The target is a bacterial MarR family transcriptional regulator.

Target sequence: MSIQLKRIYDSVSDDDGRRVLVDGMWPRGVKKADAALDDWYKSVAPSSELRRWFGHDRDRWEKFRESYRAELDDADNEALDALREIVAQEDEVTLLFAARDTECNHAVVLKDWLEDAA

Starting minibinder sequence: SRAEELARQIRIVLAMAKNASDEERDILYFILEELLKQLQEEPGFEEVWEELRAQISKYFKAYLQ

All structures and changes in binding described here come from computation, not from measurement.

## Trial 1: E50D

The binder mutation E50D ranks better than the starting design and becomes the baseline. Like the glutamate before it, this helix 3 aspartate lies against target R28 and hydrogen-bonds to the backbone of G29. Elsewhere, binder E33 gains a hydrogen bond to target S48 and binder W49 meets target M25, while binder E46 loses its salt bridge to target K32. The shorter acid may let the binder settle more favorably.

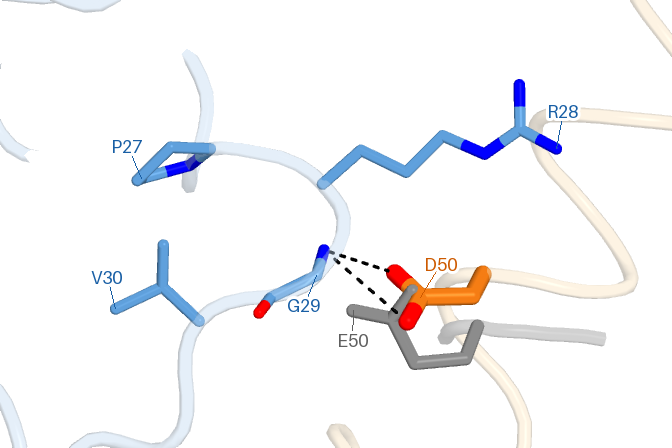
E50D beside target P27, R28, G29 and V30, with the old side chain gray, the new one orange and target residues blue. Dashes in these pictures mark polar contacts in a single prediction; only those that persist from model to model count as bonds in the text.

## Trial 2: K37E+E51R

With K37E+E51R, predicted affinity falls sharply, and no reliable pose emerges. In the baseline, K37 on binder helix 2 touches target M25 and hydrogen-bonds to S48, whereas binder E51 has no lasting contact. Reversing the charge at position 37 is thus the likelier cause, although the pair does not isolate it.

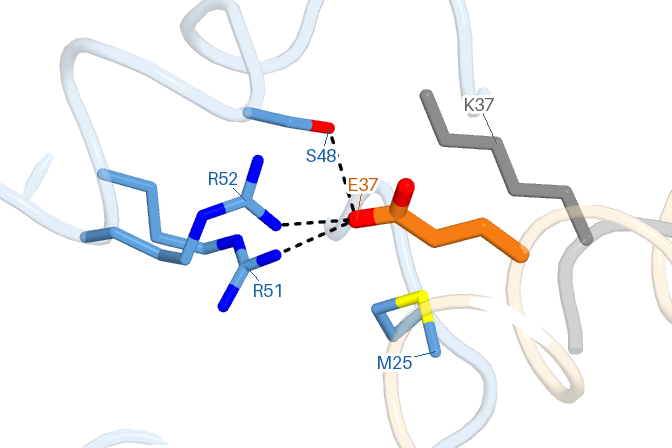
K37E with target M25, S48, R51 and R52.

## Trial 3: F45I

F45I makes the modelled interaction much weaker, leaving the binder's placement uncertain. The phenylalanine on helix 3 rests against target W26 and K32. Isoleucine is also hydrophobic, but its smaller, branched shape probably cannot replace a broad ring against an indole and a lysine chain.

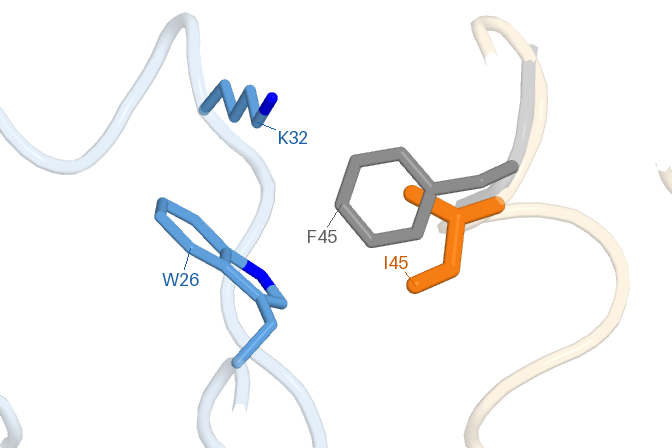
F45I with target W26 and K32.

## Trial 4: E41G+Q65M

The pair E41G+Q65M ranks worse and yields no dependable pose. Glycine removes the helix 2 acid that pairs with target K42 and may loosen the helix. Methionine replaces the binder's terminal glutamine, which lies against target G55 and H56. Either change could be responsible.

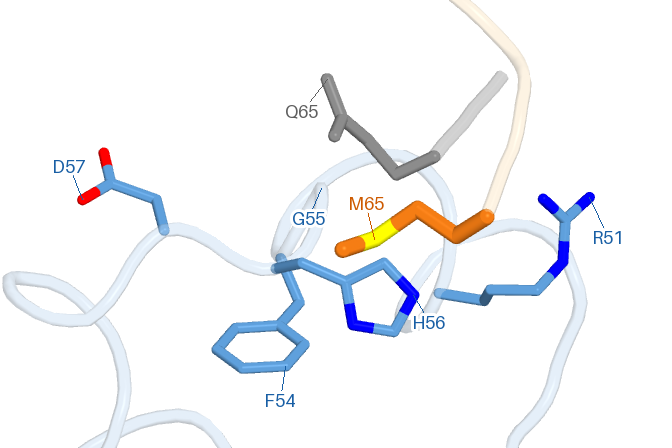
Q65M laid onto the baseline pose, with target R51, F54, G55, H56 and D57.

## Trial 5: Y29F+E41D

With Y29F+E41D, predicted affinity rises, and both mutations join E50D in the baseline. On binder helix 2, the ring at position 29 sheds its hydroxyl but still lies against target R52, and the shortened acid at 41 keeps its salt bridge to target K42. These unchanged contacts do not explain the gain or show which mutation supplies it.

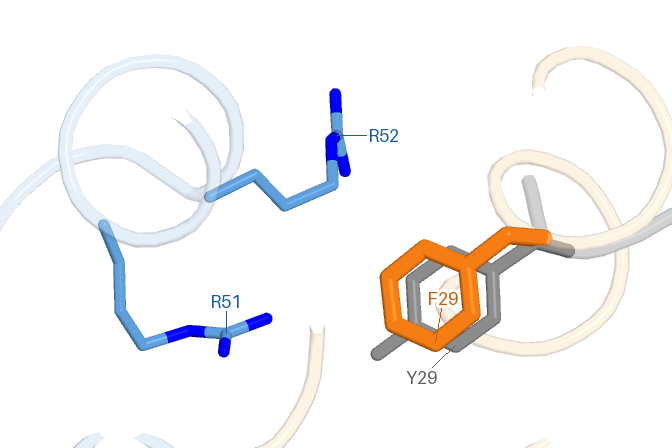
Y29F with target R51 and R52.

## Trial 6: E46K+Q65V

E46K+Q65V ranks far worse, and the binder cannot be placed with confidence. In the baseline, binder E46 touches target K32 and hydrogen-bonds to its backbone, while the backbone of binder Q65 bonds to target H56. A lysine side chain cannot accept a hydrogen bond and would bring like charges together near K32, though valine may also disturb the binder's tail.

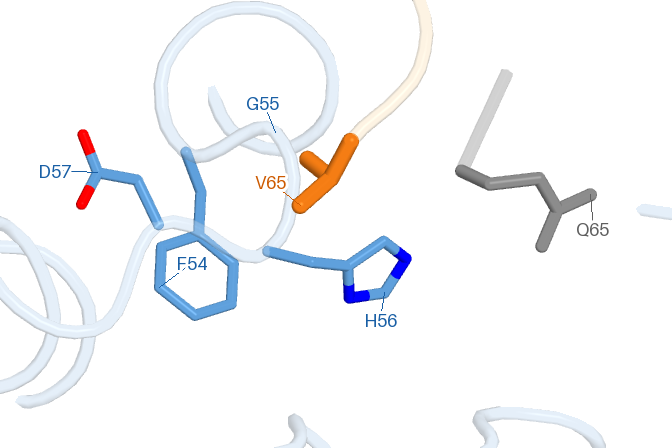
Q65V laid onto the baseline pose, with target F54, G55, H56 and D57.

## Trial 7: I56A

I56A greatly improves the modelled interface and is carried forward. Neither residue at this helix 3 position makes a persistent target contact, so the effect appears indirect. Binder D26 takes over from E33 as the salt-bridge partner of target R52, and binder F29 and F30 both come against target S48. Removing bulk may allow the binder's helices to shift, seating helix 2 better on the target.

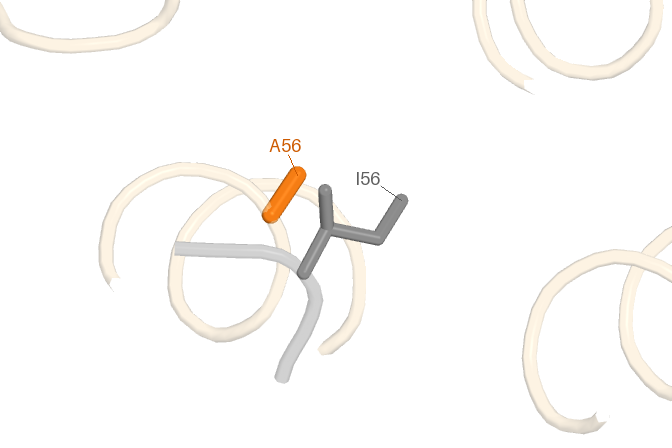
I56A, with no target residue near enough to be drawn.

## Trial 8: F29D+F45Q

Under F29D+F45Q, the modelled interaction gets much weaker. Binder D29 still touches target R52 but not S48, and Q45 gives up the ring's contacts with target W26 and K32. Target R52 also switches from binder D26 back to E33. Both mutations trade aromatic surface for a smaller polar group, and both may contribute.

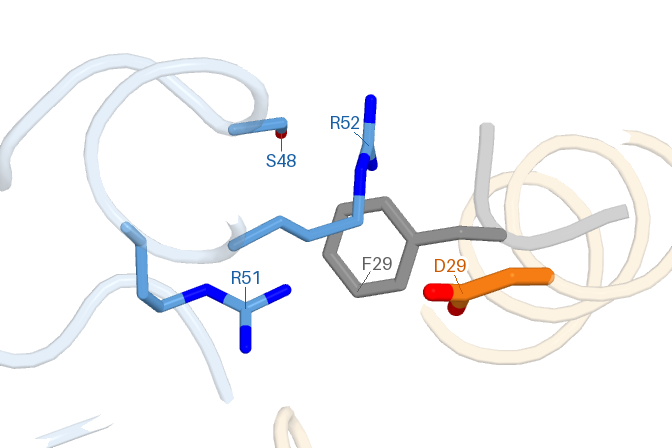
F29D with target S48, R51 and R52.

## Trial 9: R53M

R53M causes a steep fall in predicted affinity. Methionine preserves this helix 3 position's contact with target R28, but its side chain cannot donate arginine's hydrogen bond to the backbone of target W26. Binder F29 and F30 also leave target S48. Packing alone seems insufficient at position 53.

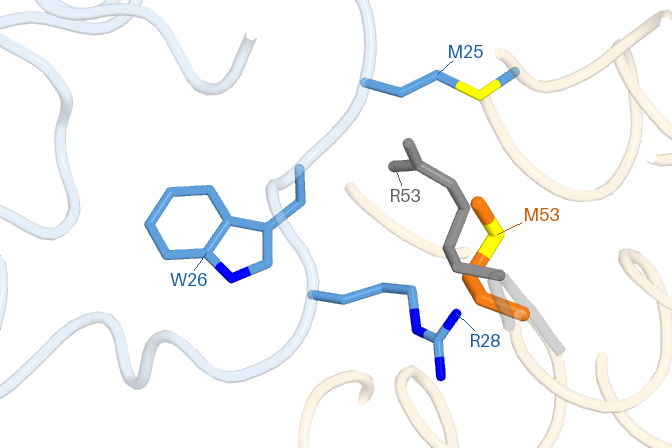
R53M with target M25, W26 and R28.

## Trial 10: W49A

With W49A, the modelled interface deteriorates severely, and no trustworthy pose remains. The tryptophan on binder helix 3 covers target M25 and W26 and hydrogen-bonds to the W26 backbone. A methyl group offers neither the broad surface nor the donor, which probably accounts for the loss.

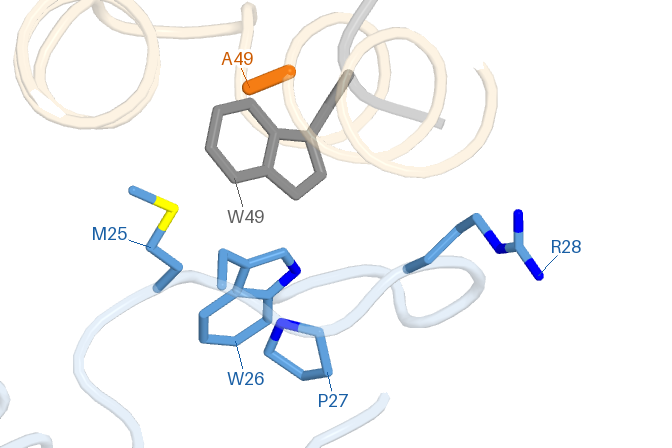
W49A laid onto the baseline pose, with target M25, W26, P27 and R28.

## Trial 11: S21N+F29Y

S21N+F29Y ranks far worse. Binder position 21, in a loop, has no stable target contact in either form. The restored tyrosine stays on target R52 and adds a hydrogen bond to R51, but loses S48, while binder F30 leaves target S48 and E49. The contacts point toward the tyrosine, although this pair alone cannot establish that.

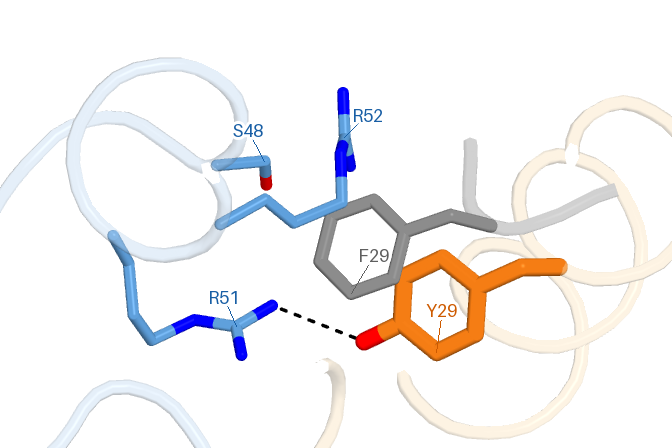
F29Y with target S48, R51 and R52.

## Trial 12: F29I

After F29I, predicted affinity falls markedly. Isoleucine reaches target R52 but not S48, binder F30 comes away from target S48 and E49, and binder D26 loses its salt bridge. Hydrophobicity is apparently not enough at position 29, where a flat ring may be needed to span target S48 and R52.

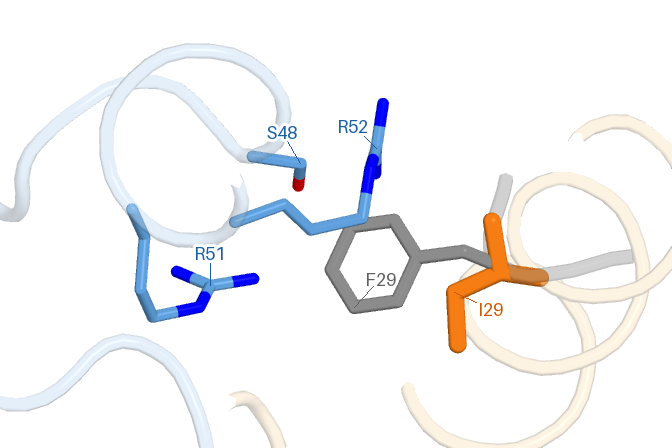
F29I with target S48, R51 and R52.

## Trial 13: F30T+D50V

F30T+D50V leaves the modelled interaction far weaker. Binder T30 only grazes target R52, whereas phenylalanine lies on S48 and E49. Valine at binder position 50 loses both the contact with target R28 and the hydrogen bond to the G29 backbone. A nonpolar side chain plausibly suits that loop poorly, but the two effects are not separated.

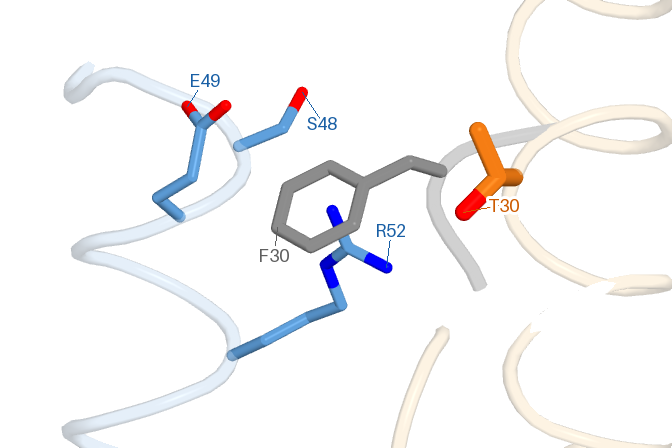
F30T with target S48, E49 and R52.

## Trial 14: E33L

E33L ranks much worse. The glutamate on binder helix 2 hydrogen-bonds to target S48 and forms a salt bridge with R51. Leucine can do neither and rests on target M25 instead, while binder F29 and F30 lose target S48. The new hydrophobic contact seems a poor exchange for the polar ones.

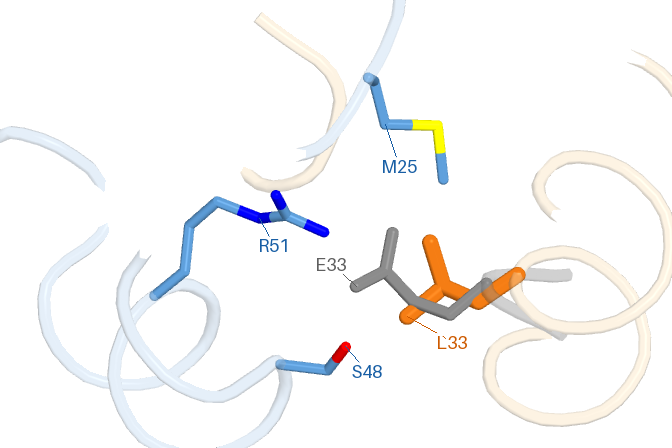
E33L with target M25, S48 and R51.

## Trial 15: A62Y

With A62Y, predicted affinity falls. Alanine in the binder's tail sits against target R51 and bonds to it through its own backbone, whereas tyrosine merely brushes target R51 and H56. Binder Q65 gains contact with H56, but binder F60 and K61 lose target R52 and G55, respectively. The large ring probably displaces the tail.

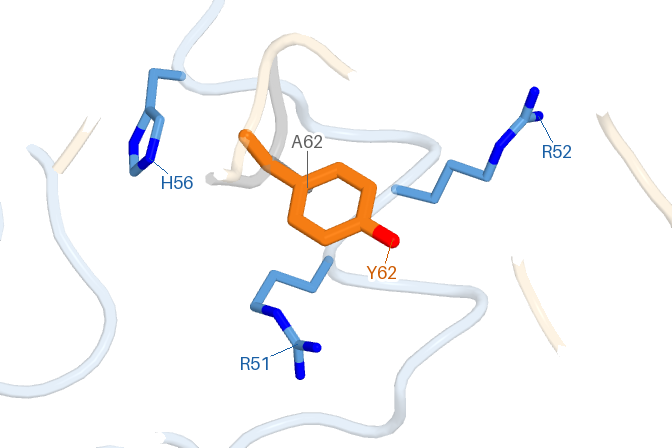
A62Y with target R51, R52 and H56.

## Trial 16: E46Q+Y63Q

Under E46Q+Y63Q, the modelled interface deteriorates greatly. The local contacts do not explain this: binder Q46 bonds to the backbone of target V30 as well as K32, and the backbone of binder Q63 bonds to target R51. The cost may lie on helix 2, where binder D26 loses target R52 and binder F29 and F30 lose target S48.

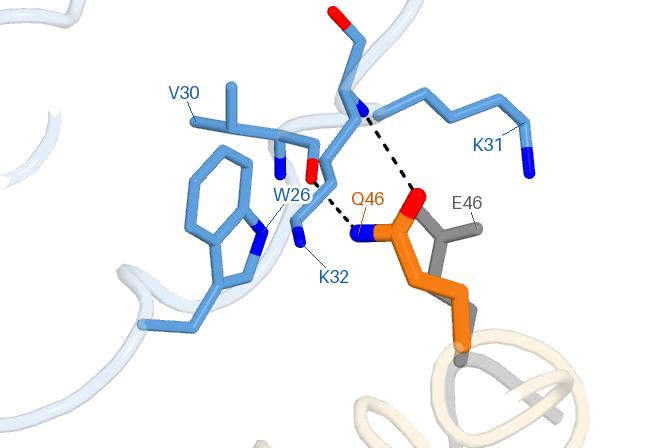
E46Q with target W26, V30, K31 and K32.

## Trial 17: F29Y

F29Y alone makes the modelled interaction much weaker, so the loss in trial 11 does not require S21N. Tyrosine again hydrogen-bonds to target R51 and touches R52, while binder positions 29, 30 and 33 stop packing against target S48. Accommodating the hydroxyl may draw helix 2 out of its close fit.

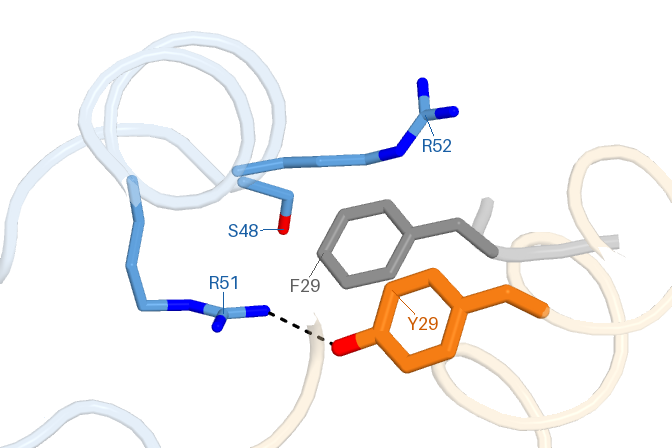
F29Y with target S48, R51 and R52.

## Trial 18: F30A+E33D

F30A+E33D leaves predicted affinity about level, and the baseline stands. Binder A30 loses the ring's contacts with target S48 and E49, but D33 keeps the hydrogen bond to target S48 and the salt bridge to R51, and also touches M25. The tail loses backbone bonds to target R51 and R100. Either the ring at 30 is dispensable or the shorter acid compensates for it.

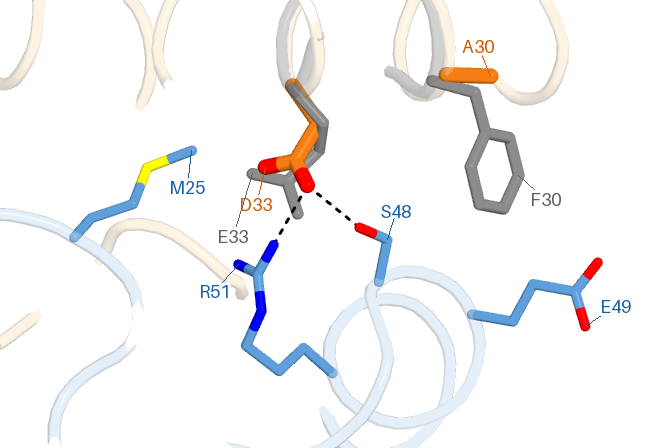
F30A+E33D with target M25, S48, E49 and R51.

## Trial 19: A62T

A62T ranks far worse. Threonine loses alanine's packing and backbone hydrogen bond with target R51, and only skims R52 and G55. Binder D26 also parts from target R52, and binder F29 and F30 from target S48. As with tyrosine, added bulk seems to keep the tail from lying close.

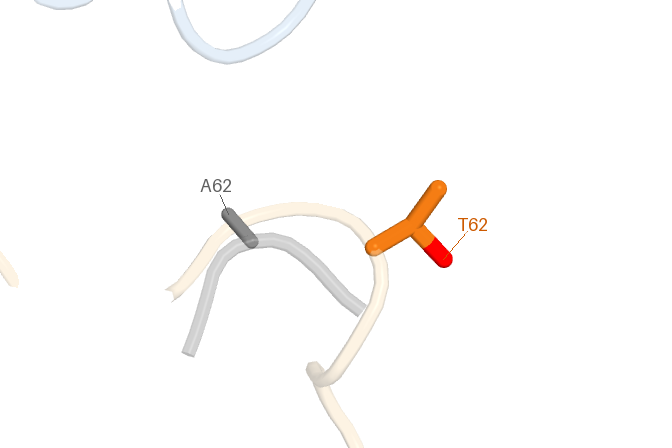
A62T with the old binder laid onto the new pose and no target residue near enough to be drawn.

## The resulting design

The best design overall is that of trial 7, carrying Y29F+E41D+E50D+I56A. It ranks far better than the start, and its interface is predicted with confidence.

Final sequence: SRAEELARQIRIVLAMAKNASDEERDILFFILEELLKQLQDEPGFEEVWDELRAQASKYFKAYLQ

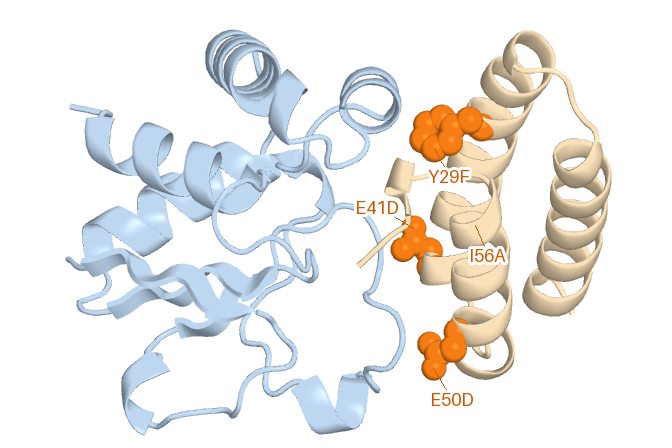
The whole final complex, with the target pale blue, the binder pale orange and side chains that differ from the start as orange spheres.

Along the target's stretch from G24 to K32, the predictions favor aromatic packing combined with hydrogen bonds to the backbone. Single mutations support binder F45, W49 and R53 here, and aspartate is preferred to glutamate at 50. Binder L36 and Q40 also contact this stretch but are untested. The case for keeping binder K37 and acids at 41 and 46 rests only on paired mutations.

Against the target helix bearing S48, R51 and R52, the predictions favor phenylalanine at binder position 29 and an acid at 33, with binder D26 paired to target R52. The need for a ring at binder position 30 is less certain. Alanine is favored at 62, where the tail lies close to target R51, and at 56, which appears to act through the binder's own packing.

The changes to avoid, by these predictions, are removing the rings at binder positions 29, 45 and 49, putting nonpolar side chains at 33 or 53, and enlarging 62. Tyrosine at 29 is also disfavored, since its added hydrogen bond comes with a loss of packing around target S48.